# Designing a minibinder against an Hpt domain

The target is an Hpt domain-containing protein from Phenylobacterium sp., and the sequence used may be just one domain of it. The binder is a 93-residue miniprotein.

Target sequence: MNDPMASLRARFVDRLRDDLAELRSGAPARPLVHRMAGTAGMLGFVELGRLAAVVDAQLAEGDPAEPADWDALLTAMDELTQKPA

Starting binder: GDDDDDDDDWTRVPLEFWRVDRDGDLIHYGYTLLFRRDGTIDAWRFSRPAEDRDEPPEYEPITFRELLEELSSFSDAAVELLLEIVEVVQEQQ

Co-folded model of the target and the binder:
Amino acid sequence: MNDPMASLRARFVDRLRDDLAELRSGAPARPLVHRMAGTAGMLGFVELGRLAAVVDAQLAEGDPAEPADWDALLTAMDELTQKPA
Amino acid sequence: GDDDDDDDDWTRVPLEFWRVDRDGDLIHYGYTLLFRRDGTIDAWRFSRPAEDRDEPPEYEPITFRELLEELSSFSDAAVELLLEIVEVVQEQQ
């Protein structure tokens, strides 16, 4: 019995690790956050997807993200990338 | 019945995401895809304000093309991922 979605989820988490490092280094946030908003929920990372959508909308207005929403997003990314698969 | 179903190989894939609409409201979107053995894909969708997420969603049917159009209005990455999901699921059938 093979879960066809498992490899897609694993690849998403690998990319999330790279994205987190880029965000921490000061890379432009909107492209990374927008991608997460469009994809995380589809793979079952539902809370990450919600947090990304909130931050994405803030950034779309040209504003910095609200600090609490930003911190929640990065914390969710960190938790997902620190845990074994 | 004849509809007891491992041999029909219908695969159901639920997908969800959230989007902030033009009015600033957080909207919960959901889709269910049904992959049939003959290669056709049936789809259903819902959307609702995030405040209503505890209520059962009301699904309505859509075509796969309509699903692609809806996702492409939001995110090219969502479209790319949808197409990868289709490929992966259909290879398992």
């Amino acid at each position: 019995m093979n879960d066809p979605m498992a490899s897609l989820r694993a690849r998403f988490v690998d990319r999330l690790r790279d994205d987190l490092a880029e965000l921490r280094s000061g890379a432009p946030a909107r492209p990374l956050v927008h991608r997460m908003a469009g994809t995380a929920g589809m793979l079952g990372f539902v809370e990450l997807g919600r947090l990304a959508a909130v931050v994405d909308a803030q950034l779309a207005e040209g504003d910095p993200a609200e600090p609490a929403d930003w911190d929640a997003l990065l914390t969710a990314m960190d938790e997902l990338t620190q845990k074994p698969a | 019945g004849d509809d007891d179903d491992d041999d029909d190989d219908w695969t159901r894939v639920p997908l969800e995401f959230w989007r902030v609409d033009r009015d600033g409201d957080l909207i919960h979107y959901g889709y269910t895809l049904l992959f049939r053995r003959d290669g056709t894909i049936d789809a259903w969708r819902f959307s609702r304000p995030a405040e209503d997420r505890d209520e059962p969603p009301e699904y309505e049917p859509i075509t796969f093309r309509e699903l692609l159009e809806e996702l492409s209005s939001f995110s090219d990455a969502a479209v790319e991922l949808l197409l990868e999901i289709v490929e992966v699921v259909q290879e398992q059938q």

The target's site is mostly helical. It includes a largely nonpolar patch around M5, L8, M42 and L43, a stretch exposed by the small residues A37, G38 and G41, and the basic side chains R11, R35 and R50. The starting binder meets it mainly with its first strand and second helix.

All structures and binding effects described here are computed, not measured. Each mutant changes the binder and is compared with the running best, initially the starting design.

## 1. I85L

Binder I85, in the second helix, rests against target M5. Changing it to leucine is predicted to leave binding about the same. L85 touches target M5 and L8, and binder F17 gains contact with target G38. The two isomers probably supply similar nonpolar bulk, and I85 stays.

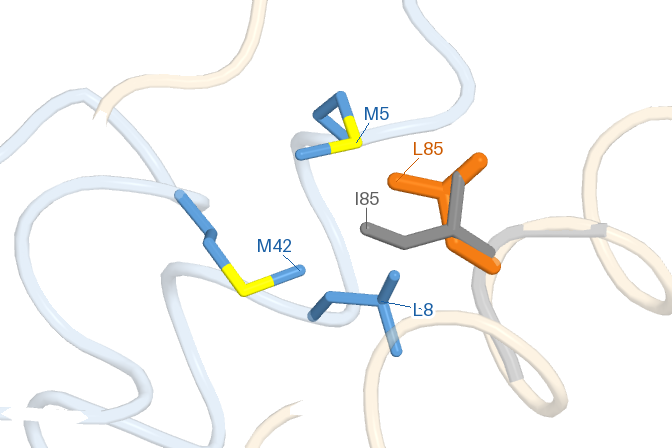
I85L near target M5, L8 and M42, with the old side chain gray, the new one orange and target residues blue. In every panel, a dashed line is a polar contact in that particular model; the description keeps to bonds found in a majority of the models.

## 2. E84Y

Binder E84, on the same helix, touches target L8 and forms a salt bridge with target R11. The modelled interaction of the E84Y mutant keeps the strength of the running best. Tyrosine retains the L8 contact and hydrogen-bonds to R11, while binder V88 loses touch with L8. A neutral partner for the arginine seems adequate, but the change is not adopted.

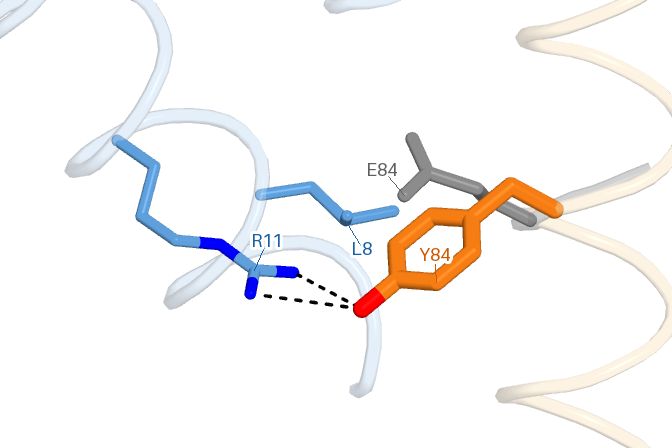
E84Y with target L8 and R11.

## 3. E87D

Binder E87, also in the second helix, has no lasting contact with the target. With E87D, the binder is expected to rank alongside the running best. Aspartate makes no lasting contact either, so shortening this acid probably goes unnoticed at the interface. E87 remains.

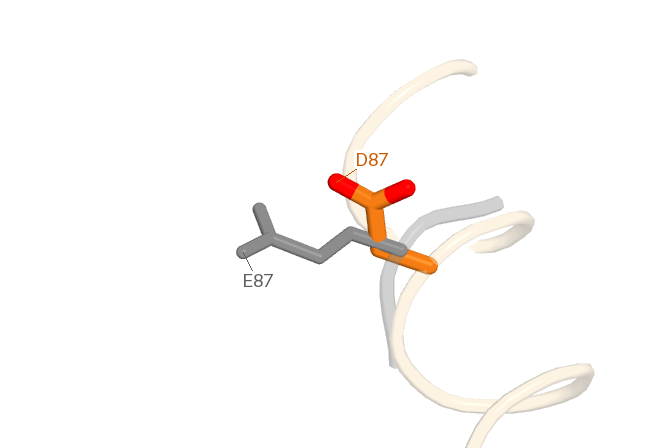
E87D, with no target residue near enough to draw.

## 4. F17R

Binder F17, in the first strand, only grazes target A37. When it becomes arginine, predicted binding holds. R17 lies against target G38 and M42 and hydrogen-bonds to the G38 backbone, while binder A78 loses its G38 contact. The gains and the loss may cancel, and F17 is kept.

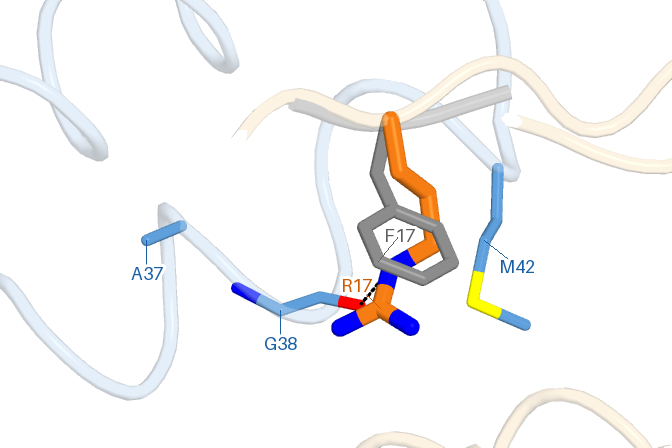
F17R with target A37, G38 and M42.

## 5. L81R

Binder L81 extends from the second helix onto target T39, M42 and L43. The L81R mutant's computed interaction is far weaker than that of the running best. Arginine reaches the same residues, and binder I85 even adds contacts with M42 and L43, but the new positive charge sits near target R15. Repulsion and the cost of placing a charge in a nonpolar patch are the likely causes. The change is dropped.

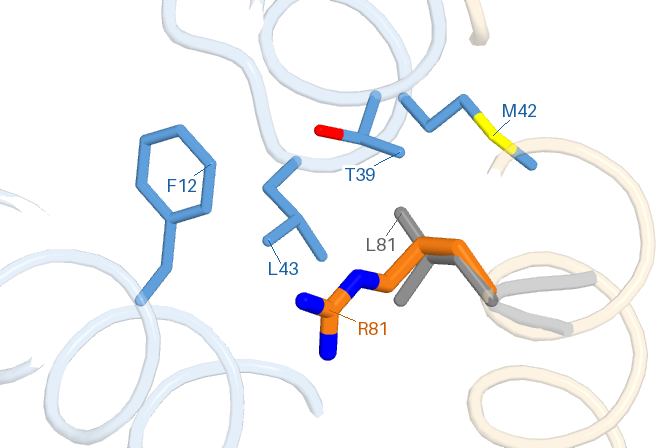
L81R with target F12, T39, M42 and L43.

## 6. E84M

Methionine now replaces binder E84, the residue that touches target L8 and pairs with R11. With E84M, predicted binding stays level with the running best. M84 keeps the L8 contact without bonding to R11, which suggests that the salt bridge contributes little net strength. The running best is unchanged.

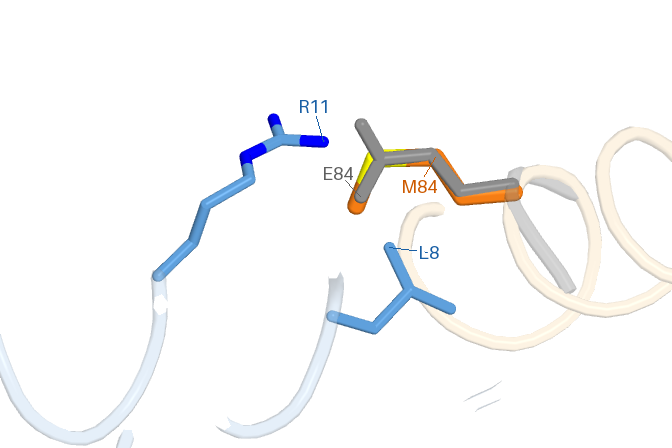
E84M with target L8 and R11.

## 7. E84L

This change puts leucine in place of binder E84, beside target L8 and R11. Binding is computed to hold. L84 touches L8, and binder V13 gains contact with target M5. An exposed salt bridge competes with water, which may explain why a hydrocarbon side chain serves equally well. E84 stays.

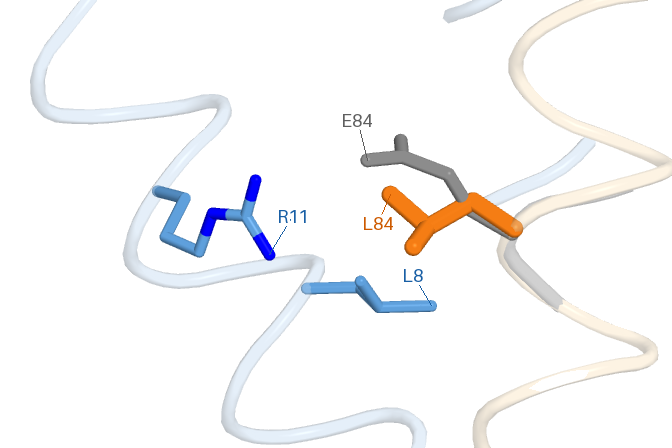
E84L with target L8 and R11.

## 8. L15I and L71Y

Binder L15, in the first strand, leans on target M42, which binder L71 in the first helix only brushes. With L15I and L71Y together, the modelled interaction loses strength against the running best. Both new side chains touch M42, so the contacts do not explain the loss. Neither change can be blamed alone, and both are discarded.

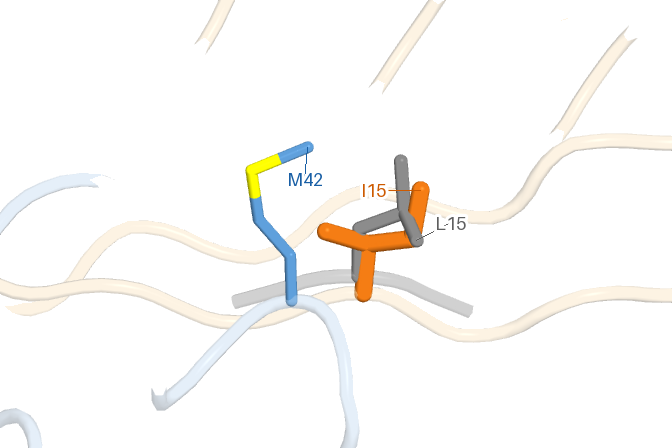
L15I with target M42.

## 9. E84V

Valine is shorter than binder E84 and has no charge to offer its salt-bridge partner, target R11. With E84V, the binder is predicted to rank beside the running best. V84 still reaches target L8, as every residue tried here does. The position appears broadly tolerant, and glutamate is retained.

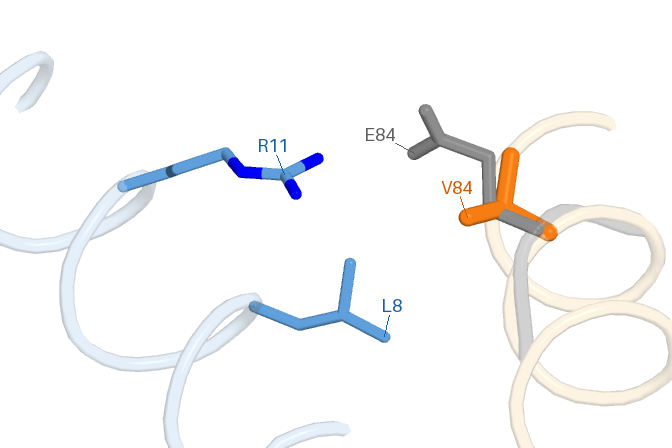
E84V with target L8 and R11.

## 10. V88D

Binder V88, late in the second helix, contacts target P4 and L8. The predicted consequence of V88D is that binding holds. Aspartate only skims target P4, S7 and L8, so the valine's contacts are probably peripheral and cheap to lose. The change is not carried forward.

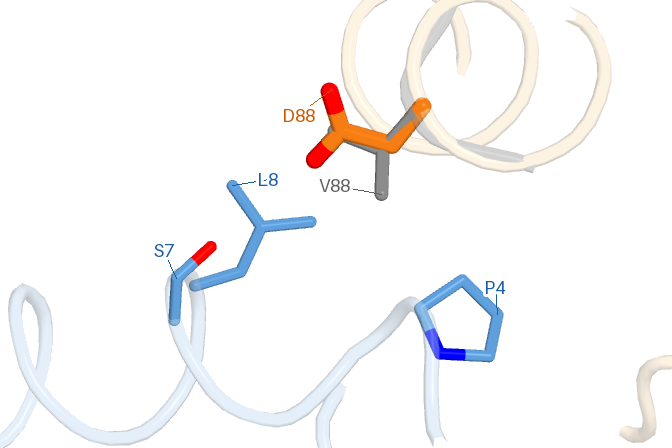
V88D with target P4, S7 and L8.

## 11. A78D

Binder A78, early in the second helix, sits against target G38. The A78D mutant's modelled interaction gains strength over the running best. D78 touches target M42 instead. Binder F17 settles against G38 and M42, and binder R19 hydrogen-bonds to the target H34 backbone. Meanwhile, binder E16 loses its backbone hydrogen bond with M42, and binder L26 leaves target R50.

Aspartate forms no salt bridge, so the gain may come from this resettling rather than from its charge. The mutant becomes the running best.

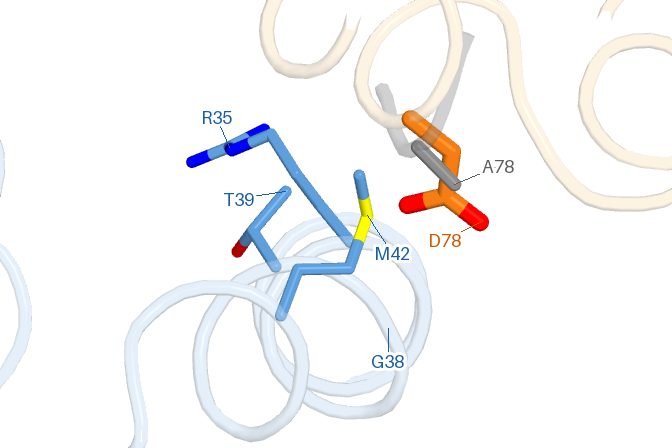
A78D with target R35, G38, T39 and M42.

## 12. L15I and E16I

In the first strand, binder L15 touches target M42 and binder E16 touches target V46. With L15I and E16I, the binder is expected to rank below the running best. I15 keeps the M42 contact, but I16 only grazes target G41 and V46, and binder F17 loses target G38.

Adjacent β-branched side chains may seat the strand less well. L15I also appears in the weaker mutant of section 8, which casts suspicion on it without isolating it. Neither change is kept.

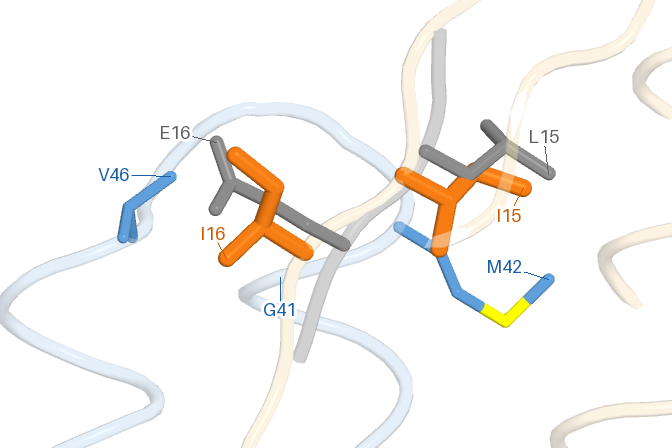
L15I and E16I with target G41, M42 and V46.

## 13. W18F

Binder W18, in the first strand, lies against target V46 and R50. With phenylalanine in its place, predicted binding improves. F18 keeps both contacts, binder E16 forms a backbone-to-backbone hydrogen bond with target G41, and binder L26 returns to R50. There are apparent costs: binder F17 leaves target G38, binder R19 loses its hydrogen bonds to target H34, and binder R53 comes near the similarly charged R50.

The smaller ring may let the strand fit more closely against the target. W18F joins A78D in the running best.

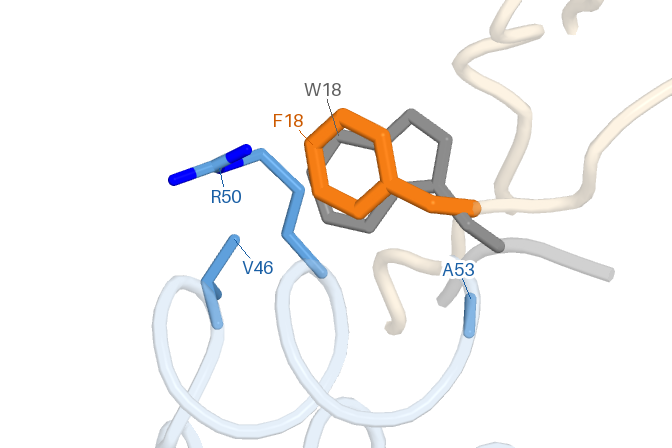
W18F with target V46, R50 and A53.

## 14. L15R and E16K

Binder L15 contacts target M42, while binder E16 touches target V46 and bonds through its backbone to G41. The mutant carrying L15R and E16K is predicted to interact far more weakly than the running best. No reliable bound arrangement emerges, so new contacts cannot be assigned. Adding positive charges beside a nonpolar surface is a plausible cause, though the changes cannot be separated. Both are dropped.

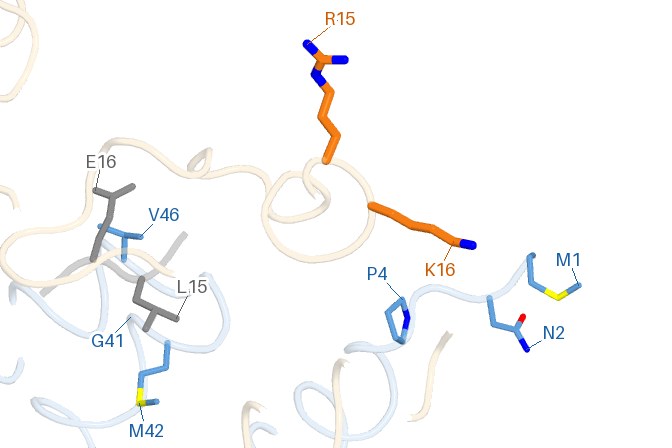
L15R and E16K laid onto the earlier design's pose, with target residues including G41, M42 and V46.

## 15. D3N and D78T

Binder D3 lies in a loop with no persistent target contact, and binder D78 now rests on target G38. With D3N and D78T, the binder is predicted to rank above the running best. N3 also stays clear of the target, while T78 touches G38 and hydrogen-bonds to its backbone. Binder F17 regains G38, and binder A77 contacts target R35.

Glycine leaves its backbone accessible, which may suit threonine's short, hydroxyl-bearing side chain. No mutant separates the two changes, however, so the credit belongs to the pair. Both enter the running best.

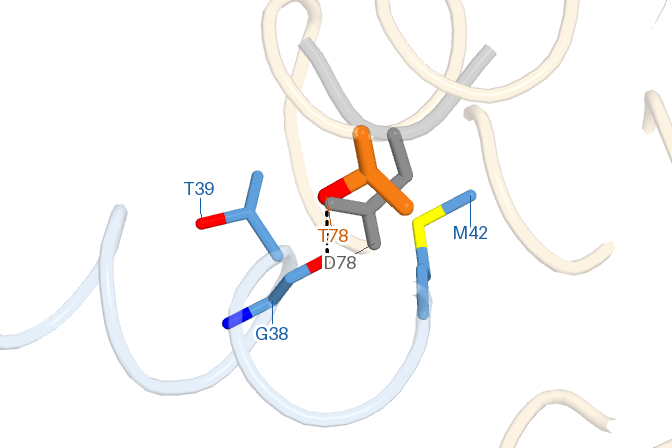
D78T with target G38, T39 and M42.

## 16. E16D

Binder E16 touches target V46 and hydrogen-bonds, backbone to backbone, with target G41. When it is shortened to aspartate, computed binding holds. D16 preserves both interactions, probably because a main-chain bond depends little on side-chain length. E16 stays.

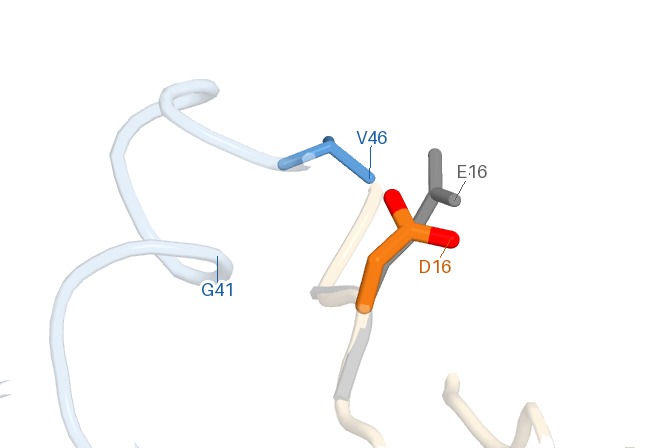
E16D with target G41 and V46.

## The final design

The best design is mutant 15, which differs from the start by D3N, W18F and A78T, the last reached by way of aspartate. It is predicted to bind far better than the starting design, and its interface is modelled with confidence.

Final binder: GDNDDDDDDWTRVPLEFFRVDRDGDLIHYGYTLLFRRDGTIDAWRFSRPAEDRDEPPEYEPITFRELLEELSSFSDATVELLLEIVEVVQEQQ

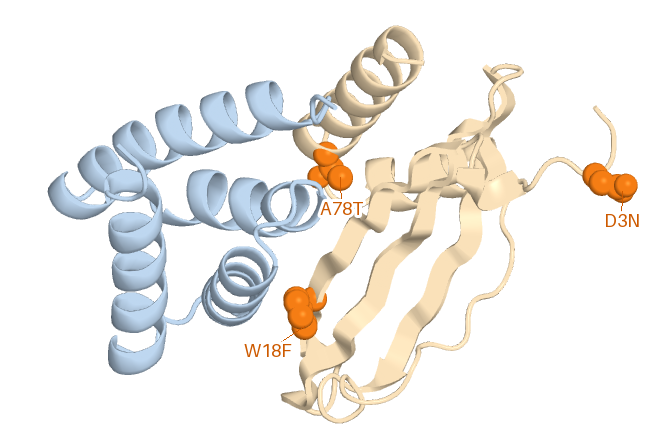
The final complex, with the target pale blue, the binder pale orange and the side chains that differ from the start shown as orange spheres.

## What this target wants from a binder

The predictions favor nonpolar cover around target M42, supplied by binder L15, F17, L81, L82 and I85. Leucine suits position 81, while either isoleucine or leucine serves at 85, and position 17 also accepts arginine. Leucine is the safest choice at 15, although it is only ever changed alongside another residue.

At binder position 18, the predictions prefer phenylalanine to tryptophan against target V46 and R50. They also favor a short polar residue at 78: aspartate improves on alanine, and threonine, tested together with D3N, does better still. The final model has backbone hydrogen bonds to target H34, G38 and G41, made by binder F74, T78 and E16 respectively, and either acid works at 16.

Binder positions 84, 87 and 88 tolerate the changes tried, and the salt bridge to target R11 appears optional. The predictions argue most strongly against arginine at binder position 81 and against paired basic residues at 15 and 16. They also disfavor combining L15I with either L71Y or E16I.